Predicted effects of mutations in an antibody Fv against a DUF5076 domain-containing protein

Target, a DUF5076 domain-containing protein: MTSVDNERPDNLMPTLLEIRDSGQCRTLEFSCVVNTLKTTGHEDVAVWLENHQASYHEIVTQDFAQWLKDHFPDEPESIAQDAAAATGLDMPEDSFS

Starting Fv, with the heavy chain (HC) and light chain (LC) each numbered sequentially: VH: QVQLVQSGAEVKKPGASVKVSCKAFGYRFLRSLMHWVRQAPGQGLEWVGWIFPFTGSTNYAQKFQGRVTMTRDTSISTAYMELSRLRSDDTAVYYCARPNGDINALDIWGQGTMVTVSS VL: DIQMTQSPSSVSASVGDRVTIACRASESINNKLNWYQQRPGKAPQLLIYAASSLHSGVPSRFSGSGSGTDFTLTINSLQPEDFATYYCQQSYVDPLTFGGGTKLEIK

Structure prediction before any mutation:
């Protein structure tokens, strides 16, 4: 395993929820999320994400979405849908909101 | 019915500290940030900061850095704001408010807690 | 920090009047502008988010417009319950900042 030195921060998922709940960024806006993390005292998470940018879409659309379902299982489907909507292919021109 | 219920009015002397509580009802306390906003008598609204109850993470306005501490007790769904080294210009109503991240706005507010600092 | 400048600071108007309130940001905040109403002795209540979207339950006589740096709240056909103080607020970046408020008084 090549990622021992890059082990995922234990607080990654709650920190992503913090960012999403702040309304400052859409969760899939990688640059906005990283910049916000640096200005809100989460530099270690920001650096980890910069080193895992290629995985970021999967982290959000699969792992974070599942984490939300696990921790807030009785929340309205719109919250789970927002995480799942991020699982769709990001079509640059015509289909994305 | 979602609501935020705050502790009662406080009268303090300069140099003291005050701790205001905000109890959440009708939603999962850990789900949302909790903001604090104050309003001096006859004046506008001023953001103090927020706490994320899930992690205890905080973000404070620079003006209050070093004097404000936000905490929470997740077992009773309650957030706290403590302001130290009080001065007369800290006299204000202090509100807690819940953001709605979907609309990026503070959609639920507590009733406010008047803090009066007088010698 | 983004400064929010609100004008006028107060306005006197009669029931049935149309009132506009201006809010200017010191730098572009896109559409991240909210409006709150505060009745005397009460907490603020959200009226408008994202510059122009009415919050649930807000009467259609309220409208918001603008983007970038210049924003307007319009109240058509004022009702007695509209006499209150109105605040704009940017939600573009922390620290969140508010306009100085506009007190709407009955003439």
């Amino acid at each position: 395993m090549t990622s021992v030195d890059n082990e995922r921060p234990d607080n990654l998922m709650p920190t992503l929820l913090e960012i999403r709940d702040s309304g400052q960024c859409r969760t899939l806006e990688f640059s906005c999320v990283v910049n916000t993390l640096k200005t809100t005292g989460h530099e270690d998470v920001a650096v980890w994400l910069e080193n895992h940018q290629a995985s970021y879409h999967e982290i959000v659309t699969q792992d974070f979405a599942q984490w939300l379902k696990d921790h807030f299982p009785d929340e309205p489907e719109s919250i789970a849908q927002d995480a799942a909507a991020a699982t769709g292919l990001d079509m640059p021109e015509d289909s994305f909101s | 019915q979602v609501q935020l219920v705050q502790s009662g009015a406080e009268v303090k002397k300069p140099g003291a500290s005050v701790k205001v509580s905000c109890k959440a009802f009708g939603y999962r306390f850990l789900r949302s940030l909790m903001h604090w906003v104050r309003q001096a008598p006859g004046q506008g609204l001023e953001w103090v900061g927020w706490i994320f109850p899930f992690t205890g993470s905080t973000n404070y306005a620079q003006k209050f850095q070093g004097r404000v501490t936000m905490t929470r007790d997740t077992s009773i769904s309650t957030a706290y704001m403590e302001l130290s080294r009080l001065r007369s210009d800290d006299t204000a109503v202090y509100y807690c408010a819940r953001p709605n991240g979907d609309i990026n706005a503070l959609d639920i507010w507590g009733q406010g807690t008047m803090v009066t600092v007088s010698s | 920090d983004i400064q929010m400048t609100q004008s006028p600071s107060s306005v006197s108007a009669s029931v049935g009047d149309r009132v506009t309130i201006a809010c200017r940001a010191s730098e572009s905040i896109n559409n991240k502008l909210n409006w709150y109403q505060q009745r005397p002795g009460k907490a603020p209540q959200l009226l408008i988010y994202a510059a122009s979207s009415l919050h649930s339950g807000v009467p259609s006589r309220f409208s918001g417009s603008g983007s970038g740096t210049d924003f307007t709240l319009t109240i058509n056909s004022l009702q007695p319950e509209d006499f209150a103080t109105y605040y704009c607020q940017q939600s573009y970046v922390d620290p969140l900042t508010f306009g100085g408020g506009t007190k709407l008084e009955i003439k």

All structures and outcomes described here were predicted computationally, and none was verified by experiment.

The first mutant had phenylalanine in place of HC Leu33 in CDR-H1 and histidine in place of HC Asn59 in CDR-H2. The leucine had rested against target Asp21 and Ser22, with a backbone hydrogen bond to the former, while the asparagine had no stable contact. Introducing the pair improved predicted binding over the starting design, and both were kept. The phenylalanine spanned target Glu18, Asp21 and Ser22, whereas the histidine only grazed target Thr39. The broader ring probably covered this helical surface better, although neither mutation was tested alone.

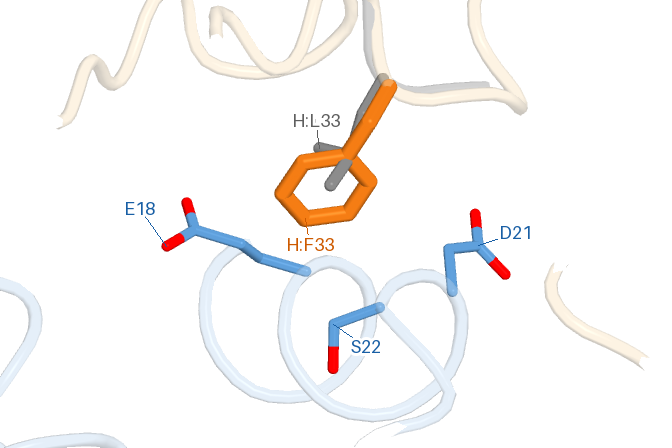
Phenylalanine (orange) in place of HC Leu33 (gray, overlaid on the new pose), with target Glu18, Asp21 and Ser22 (blue). These views use one predicted model apiece and draw its polar contacts as dashes; only those that persist from model to model count as bonds in the text.

Threonine in place of HC Arg31 in CDR-H1 was combined with glutamate in place of HC Asp102 in CDR-H3. The arginine had formed salt bridges with target Asp21 and Glu75 and lain against Leu17 and Phe72, near the like charge of target Arg20. The aspartate had no steady partner. What these mutations produced was far weaker predicted binding than in the best design so far. The complex could not be modelled reliably, but loss of the salt bridges was a plausible cause.

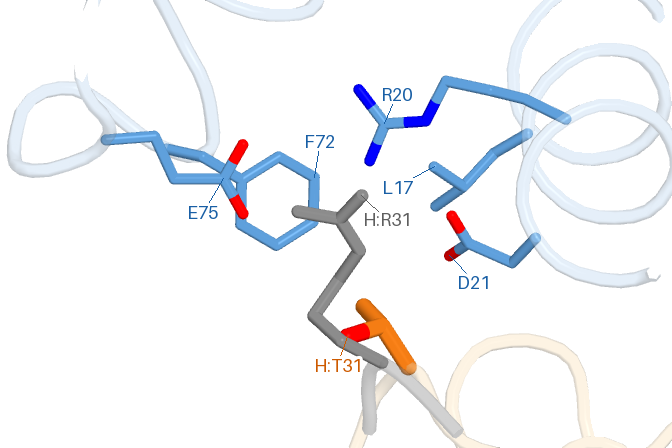
Threonine in place of HC Arg31, with target Leu17, Arg20, Asp21, Phe72 and Glu75.

Threonine was next put in place of HC Arg28, a CDR-H1 residue salt-bridged to target Glu75. In the prediction, this mutant seemed to bind about as strongly as the best design so far, and it was not kept. The threonine hydrogen-bonded to the same glutamate, and HC Arg31 gained a salt bridge to target Glu77, which may have offset the lost charge pair.

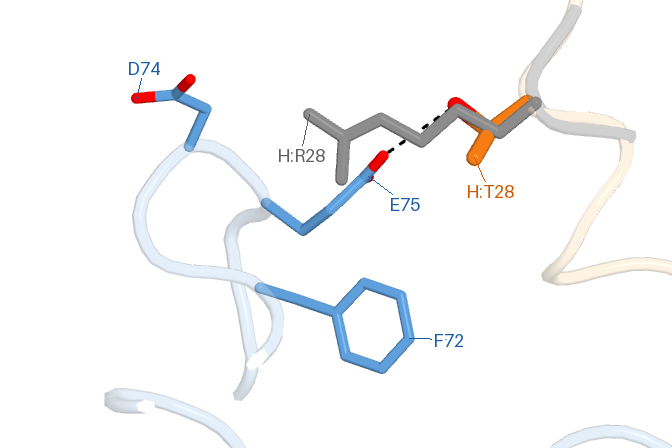
Threonine in place of HC Arg28, with target Phe72, Asp74 and Glu75.

Serine in place of HC Arg31, the partner of target Asp21 and Glu75, was tested alone. Introducing it brought a large decline in predicted binding, with no dependable pose. Changing this residue was therefore enough to upset the modelled interface, presumably because serine has neither the charge to pair with the acids nor the length to lie along target Leu17 and Phe72.

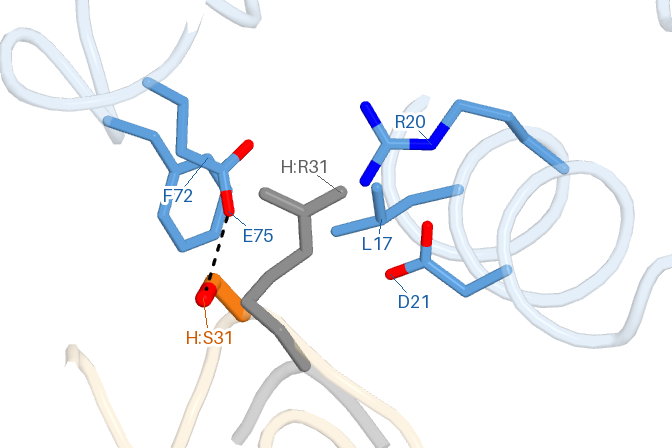
Serine in place of HC Arg31, with target Leu17, Arg20, Asp21, Phe72 and Glu75.

Threonine in place of the salt-bridging HC Arg31 was then paired with serine in place of LC Asn30, a CDR-L1 residue without lasting target contact. The result was far weaker computed binding than in the best design so far. The placement of the Fv was uncertain, and loss of the arginine probably sufficed to explain the decline.

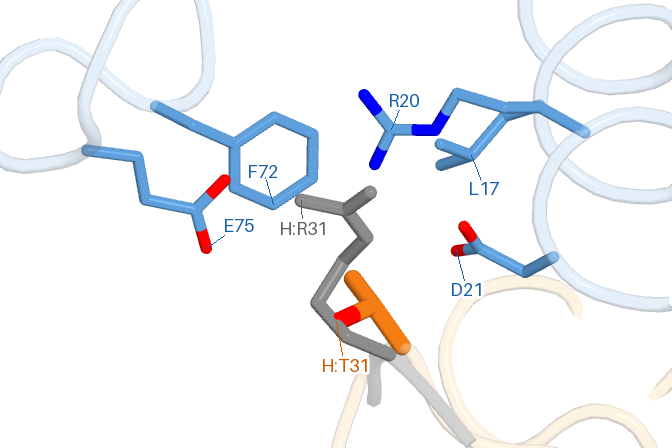
Threonine in place of HC Arg31, with target Leu17, Arg20, Asp21, Phe72 and Glu75.

Another mutant had proline in place of HC Arg31 and tyrosine in place of HC Trp50, a CDR-H2 residue that had only brushed target Glu18. It appeared in the prediction to bind far less strongly than the best design so far, and its contacts could not be assigned. Proline cannot supply the arginine's salt bridges and may also have strained the loop. The effect of the tyrosine could not be separated.

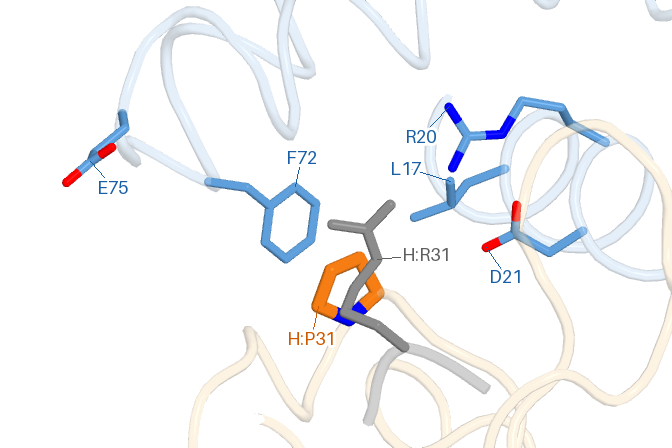
Proline in place of HC Arg31, with target Leu17, Arg20, Asp21, Phe72 and Glu75.

Serine in place of HC Arg31 was also combined with glutamate in place of HC Asp102, altering one salt-bridged residue and one unengaged residue. Introducing both gave a steep fall in predicted binding and no trustworthy pose. A longer acid in CDR-H3 apparently could not make up for the arginine, and none of these mutants lacking it was carried forward.

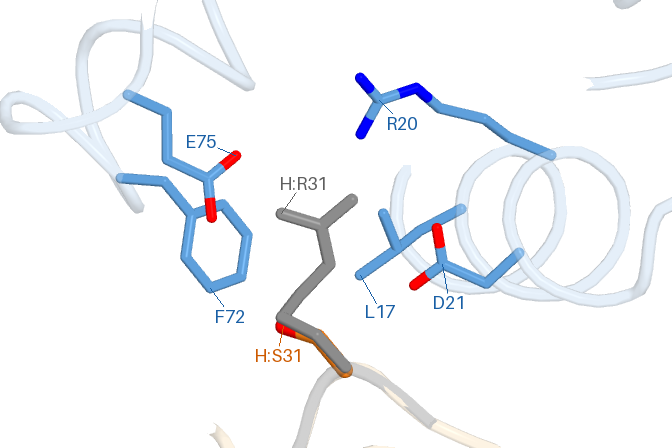
Serine in place of HC Arg31, overlaid on the earlier design's pose, with target Leu17, Arg20, Asp21, Phe72 and Glu75.

Leucine was put in place of HC Pro99, a CDR-H3 residue with no consistent target contact. What this produced was tighter predicted binding, and the mutant became the best design so far. The leucine lay against target Ser22, while HC Asn104 settled against target Gly23 and hydrogen-bonded to its backbone. Greater reach, or release of the proline's backbone constraint, may have helped CDR-H3 meet the end of the target helix.

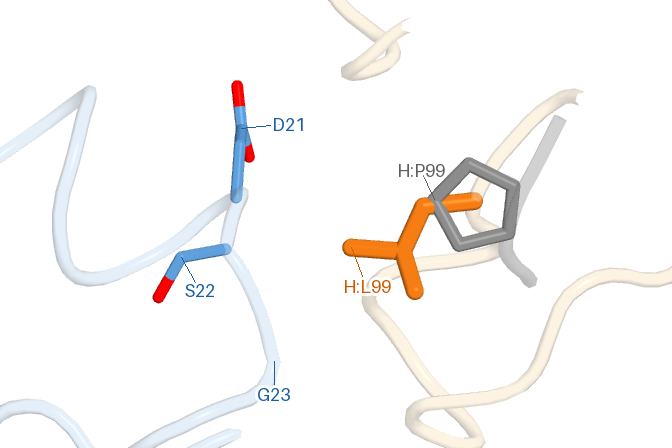
Leucine in place of HC Pro99, with target Asp21, Ser22 and Gly23.

On this background, threonine was again put in place of HC Arg28, which still formed a salt bridge with target Glu75. The mutant seemed, as modelled, to bind more strongly than the best design so far and was adopted. The threonine both hydrogen-bonded to and nestled against that glutamate, and HC Leu30 gained contact with target Phe72. A short polar residue may have allowed a closer fit, although the contacts did not clearly explain why the same mutation had been neutral earlier.

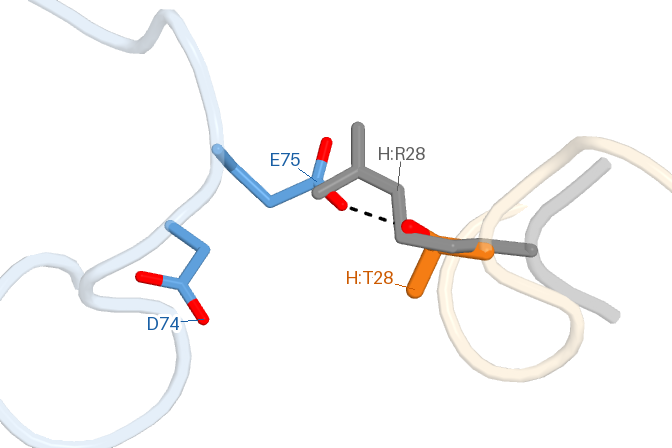
Threonine in place of HC Arg28, with target Asp74 and Glu75.

Arginine was put in place of HC Ser57 in CDR-H2, where the serine had scarcely reached target Glu18. Introducing it improved predicted binding, and it was carried forward. The arginine formed a salt bridge with target Glu18, lay against that residue and His42, and hydrogen-bonded to target His42 and the Thr40 backbone. These contacts, made possible by a long cationic side chain, probably outweighed the loss of a hydrogen bond from HC Thr55 to target Glu18.

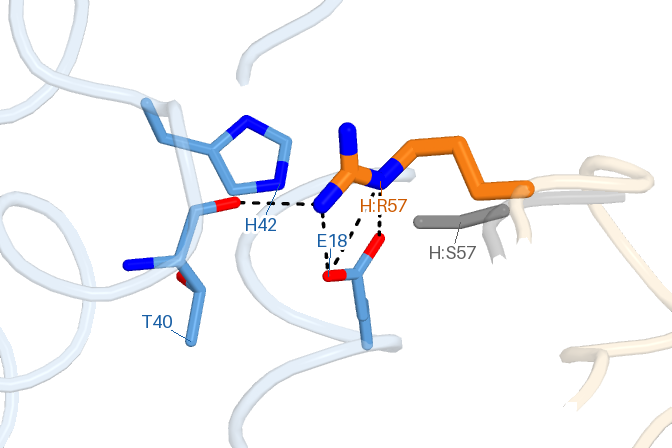
Arginine in place of HC Ser57, with target Glu18, Thr40 and His42.

Lysine was tested in place of HC Arg31, which now touched target Leu17 and Phe72 and formed a salt bridge with Asp21. The exchange produced weaker predicted binding and was set aside. Lysine kept both hydrophobic contacts but lost the salt bridge and sat near the positive charge of target Arg20. Charge alone thus seemed insufficient, and the reach and shape of the guanidinium group probably mattered.

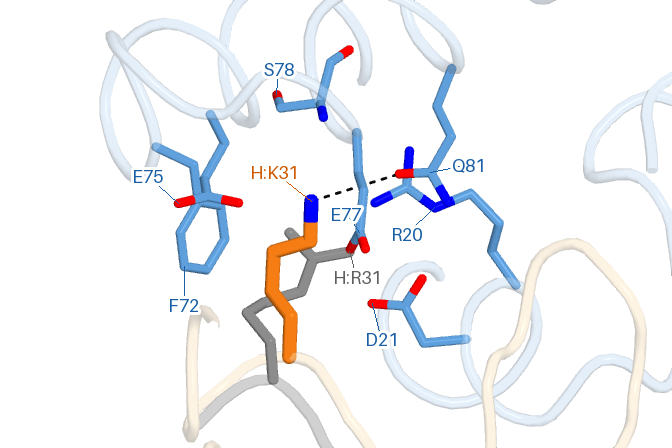
Lysine in place of HC Arg31, with target Arg20, Asp21, Phe72, Glu75, Glu77, Ser78 and Gln81.

Glutamine in place of HC Leu99 changed a side chain resting on target Ser22. This mutant appeared to match the best design so far in predicted binding, and the leucine stayed. The glutamine hydrogen-bonded to the backbone of target Ser22, and LC Lys32 gained a bond to target Gln24, while HC Asn104 lost its bond to target Gly23. Either polar or nonpolar contact seemed to serve here.

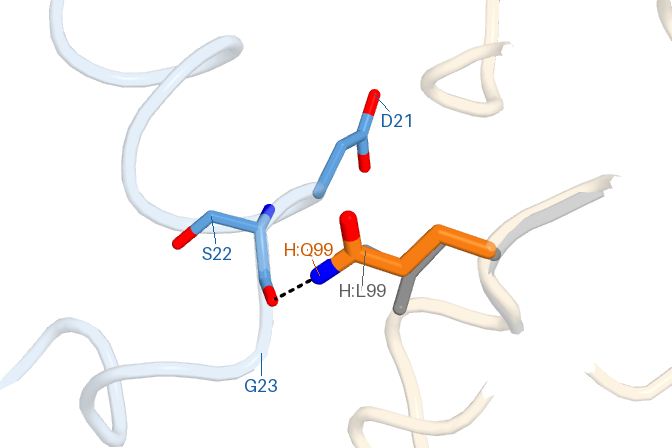
Glutamine in place of HC Leu99, with target Asp21, Ser22 and Gly23.

Leucine was put in place of HC Phe52, whose ring in CDR-H2 covered target Leu17, Glu18 and Asp21. Introducing it gave no appreciable shift in predicted binding, and it was not kept. Only the contact with target Glu18 remained, suggesting that the ring's wider coverage was dispensable.

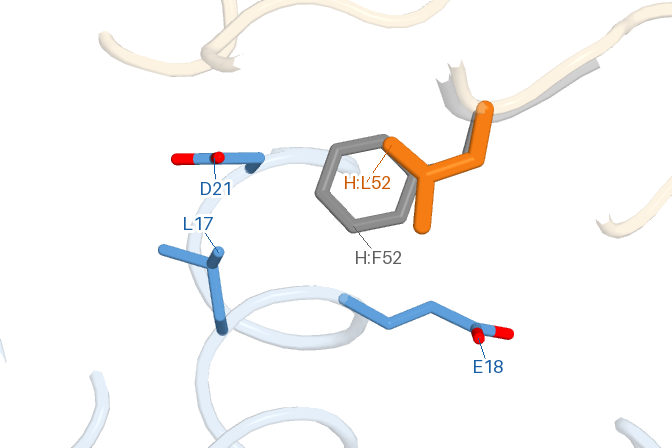
Leucine in place of HC Phe52, with target Leu17, Glu18 and Asp21.

Serine in place of LC Val93 altered a CDR-L3 residue that did not engage the target. What it produced was essentially unaltered computed binding, and the valine was retained. The serine made no stable contact either, as expected for a position outside the interface.

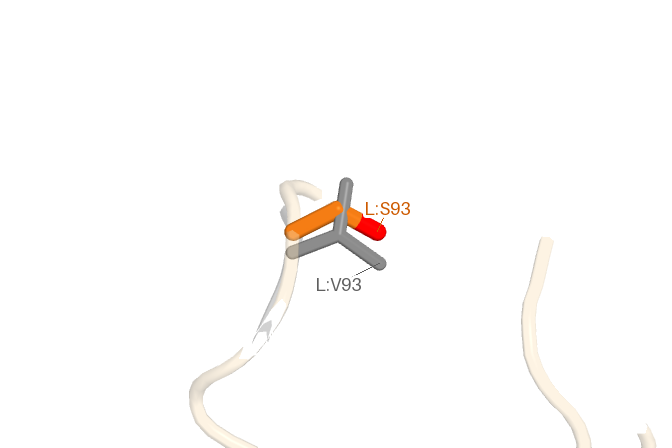
Serine in place of LC Val93, with no target residue near enough to be drawn.

Threonine was put in place of HC Phe33, which lay across target Glu18, Asp21 and Ser22. In the prediction, the mutant seemed to bind less strongly than the best design so far, and it was dropped. The threonine merely skimmed target Asp21 and Ser22. It was probably too small to cover the helix, and a new contact between HC Trp50 and target Glu18 did not appear to compensate.

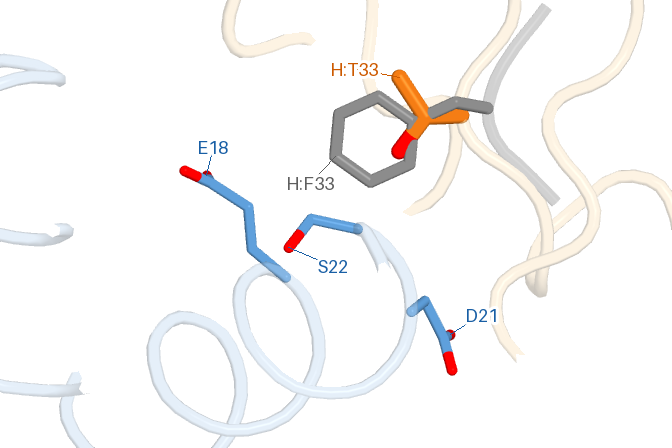
Threonine in place of HC Phe33, with target Glu18, Asp21 and Ser22.

Methionine in place of HC Phe52 was combined with serine in place of HC Asn104 in CDR-H3. The ring had touched target Leu17, Glu18 and Asp21, and the asparagine had bonded to the backbone of target Gly23. Introducing the pair left predicted binding about level, and neither was adopted. Methionine still reached target Leu17 and Glu18, and serine preserved the hydrogen bond, so each plausibly did much of its predecessor's work.

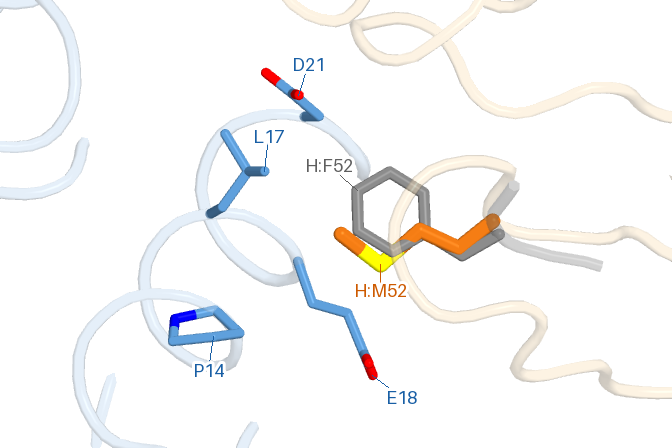
Methionine in place of HC Phe52, with target Pro14, Leu17, Glu18 and Asp21.

Glycine was put in place of HC Leu30, a CDR-H1 residue leaning on target Phe72. This produced much the same predicted binding as the best design so far, and the leucine was kept. The glycine lost that contact and made only a glancing one with target Asp21, suggesting that the leucine's packing contributed little.

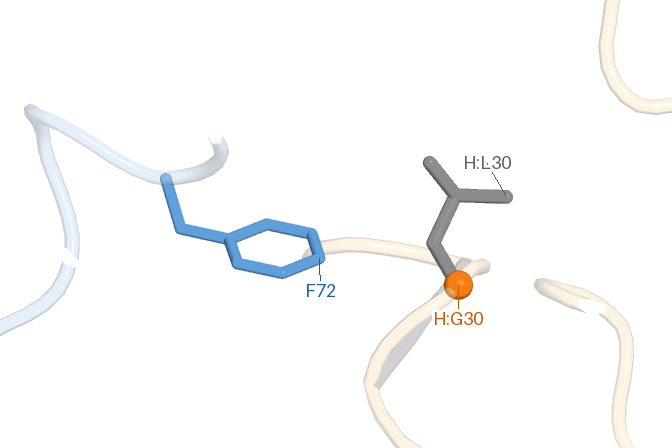
Glycine in place of HC Leu30, with target Phe72.

Tyrosine in place of HC Phe33 was paired with leucine in place of LC Tyr92 in CDR-L3. The phenylalanine had covered target Glu18, Asp21 and Ser22, and the LC tyrosine had lightly touched target Gln24. As modelled, this mutant seemed to bind about as strongly as the best design so far, and it was not adopted. The new ring kept the same contacts and hydrogen-bonded to the backbone of target Glu18, while the leucine remained peripheral. Preserved aromatic packing probably explained the result, with any gain perhaps offset by the lost bond between HC Asn104 and target Gly23.

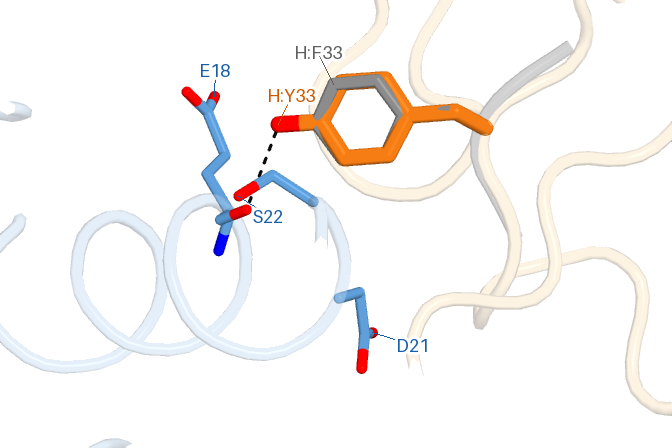
Tyrosine in place of HC Phe33, with target Glu18, Asp21 and Ser22.

The best design overall carried HC Thr28, Phe33, Arg57, His59 and Leu99, with the LC unchanged. Its interface was modelled with confidence, and its predicted binding was far better than that of the starting design.

Final sequence: VH: QVQLVQSGAEVKKPGASVKVSCKAFGYTFLRSFMHWVRQAPGQGLEWVGWIFPFTGRTHYAQKFQGRVTMTRDTSISTAYMELSRLRSDDTAVYYCARLNGDINALDIWGQGTMVTVSS VL: DIQMTQSPSSVSASVGDRVTIACRASESINNKLNWYQQRPGKAPQLLIYAASSLHSGVPSRFSGSGSGTDFTLTINSLQPEDFATYYCQQSYVDPLTFGGGTKLEIK

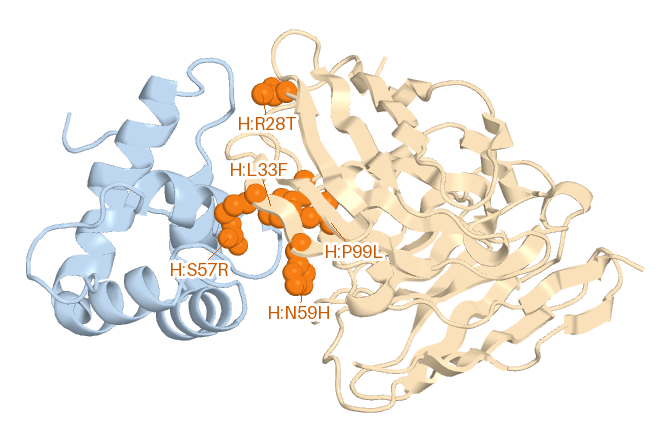
The final complex, with the target in pale blue, the Fv in pale orange and the side chains that differ from the start as orange spheres.

Taken together, the predictions favored a binder whose HC loops covered the target helix from Pro14 to Ser22 and paired arginines with its acids. HC position 31 was the most demanding of those tested, needing arginine opposite target Asp21. An arginine at HC position 57 usefully linked target Glu18, Thr40 and His42. HC position 33 favored an aromatic ring, position 99 leucine or glutamine against target Ser22, and position 28 a threonine beside target Glu75, at least once HC Leu99 was present. HC Phe54 sat on the hydrophobic patch of target Pro14, Leu17, Trp67 and Phe72 but was never varied. HC positions 30, 52 and 104 and LC positions 92 and 93 tolerated the replacements tried. The predictions argued against a small side chain at HC position 33, proline at HC position 99 and, above all, replacing HC Arg31, even with lysine.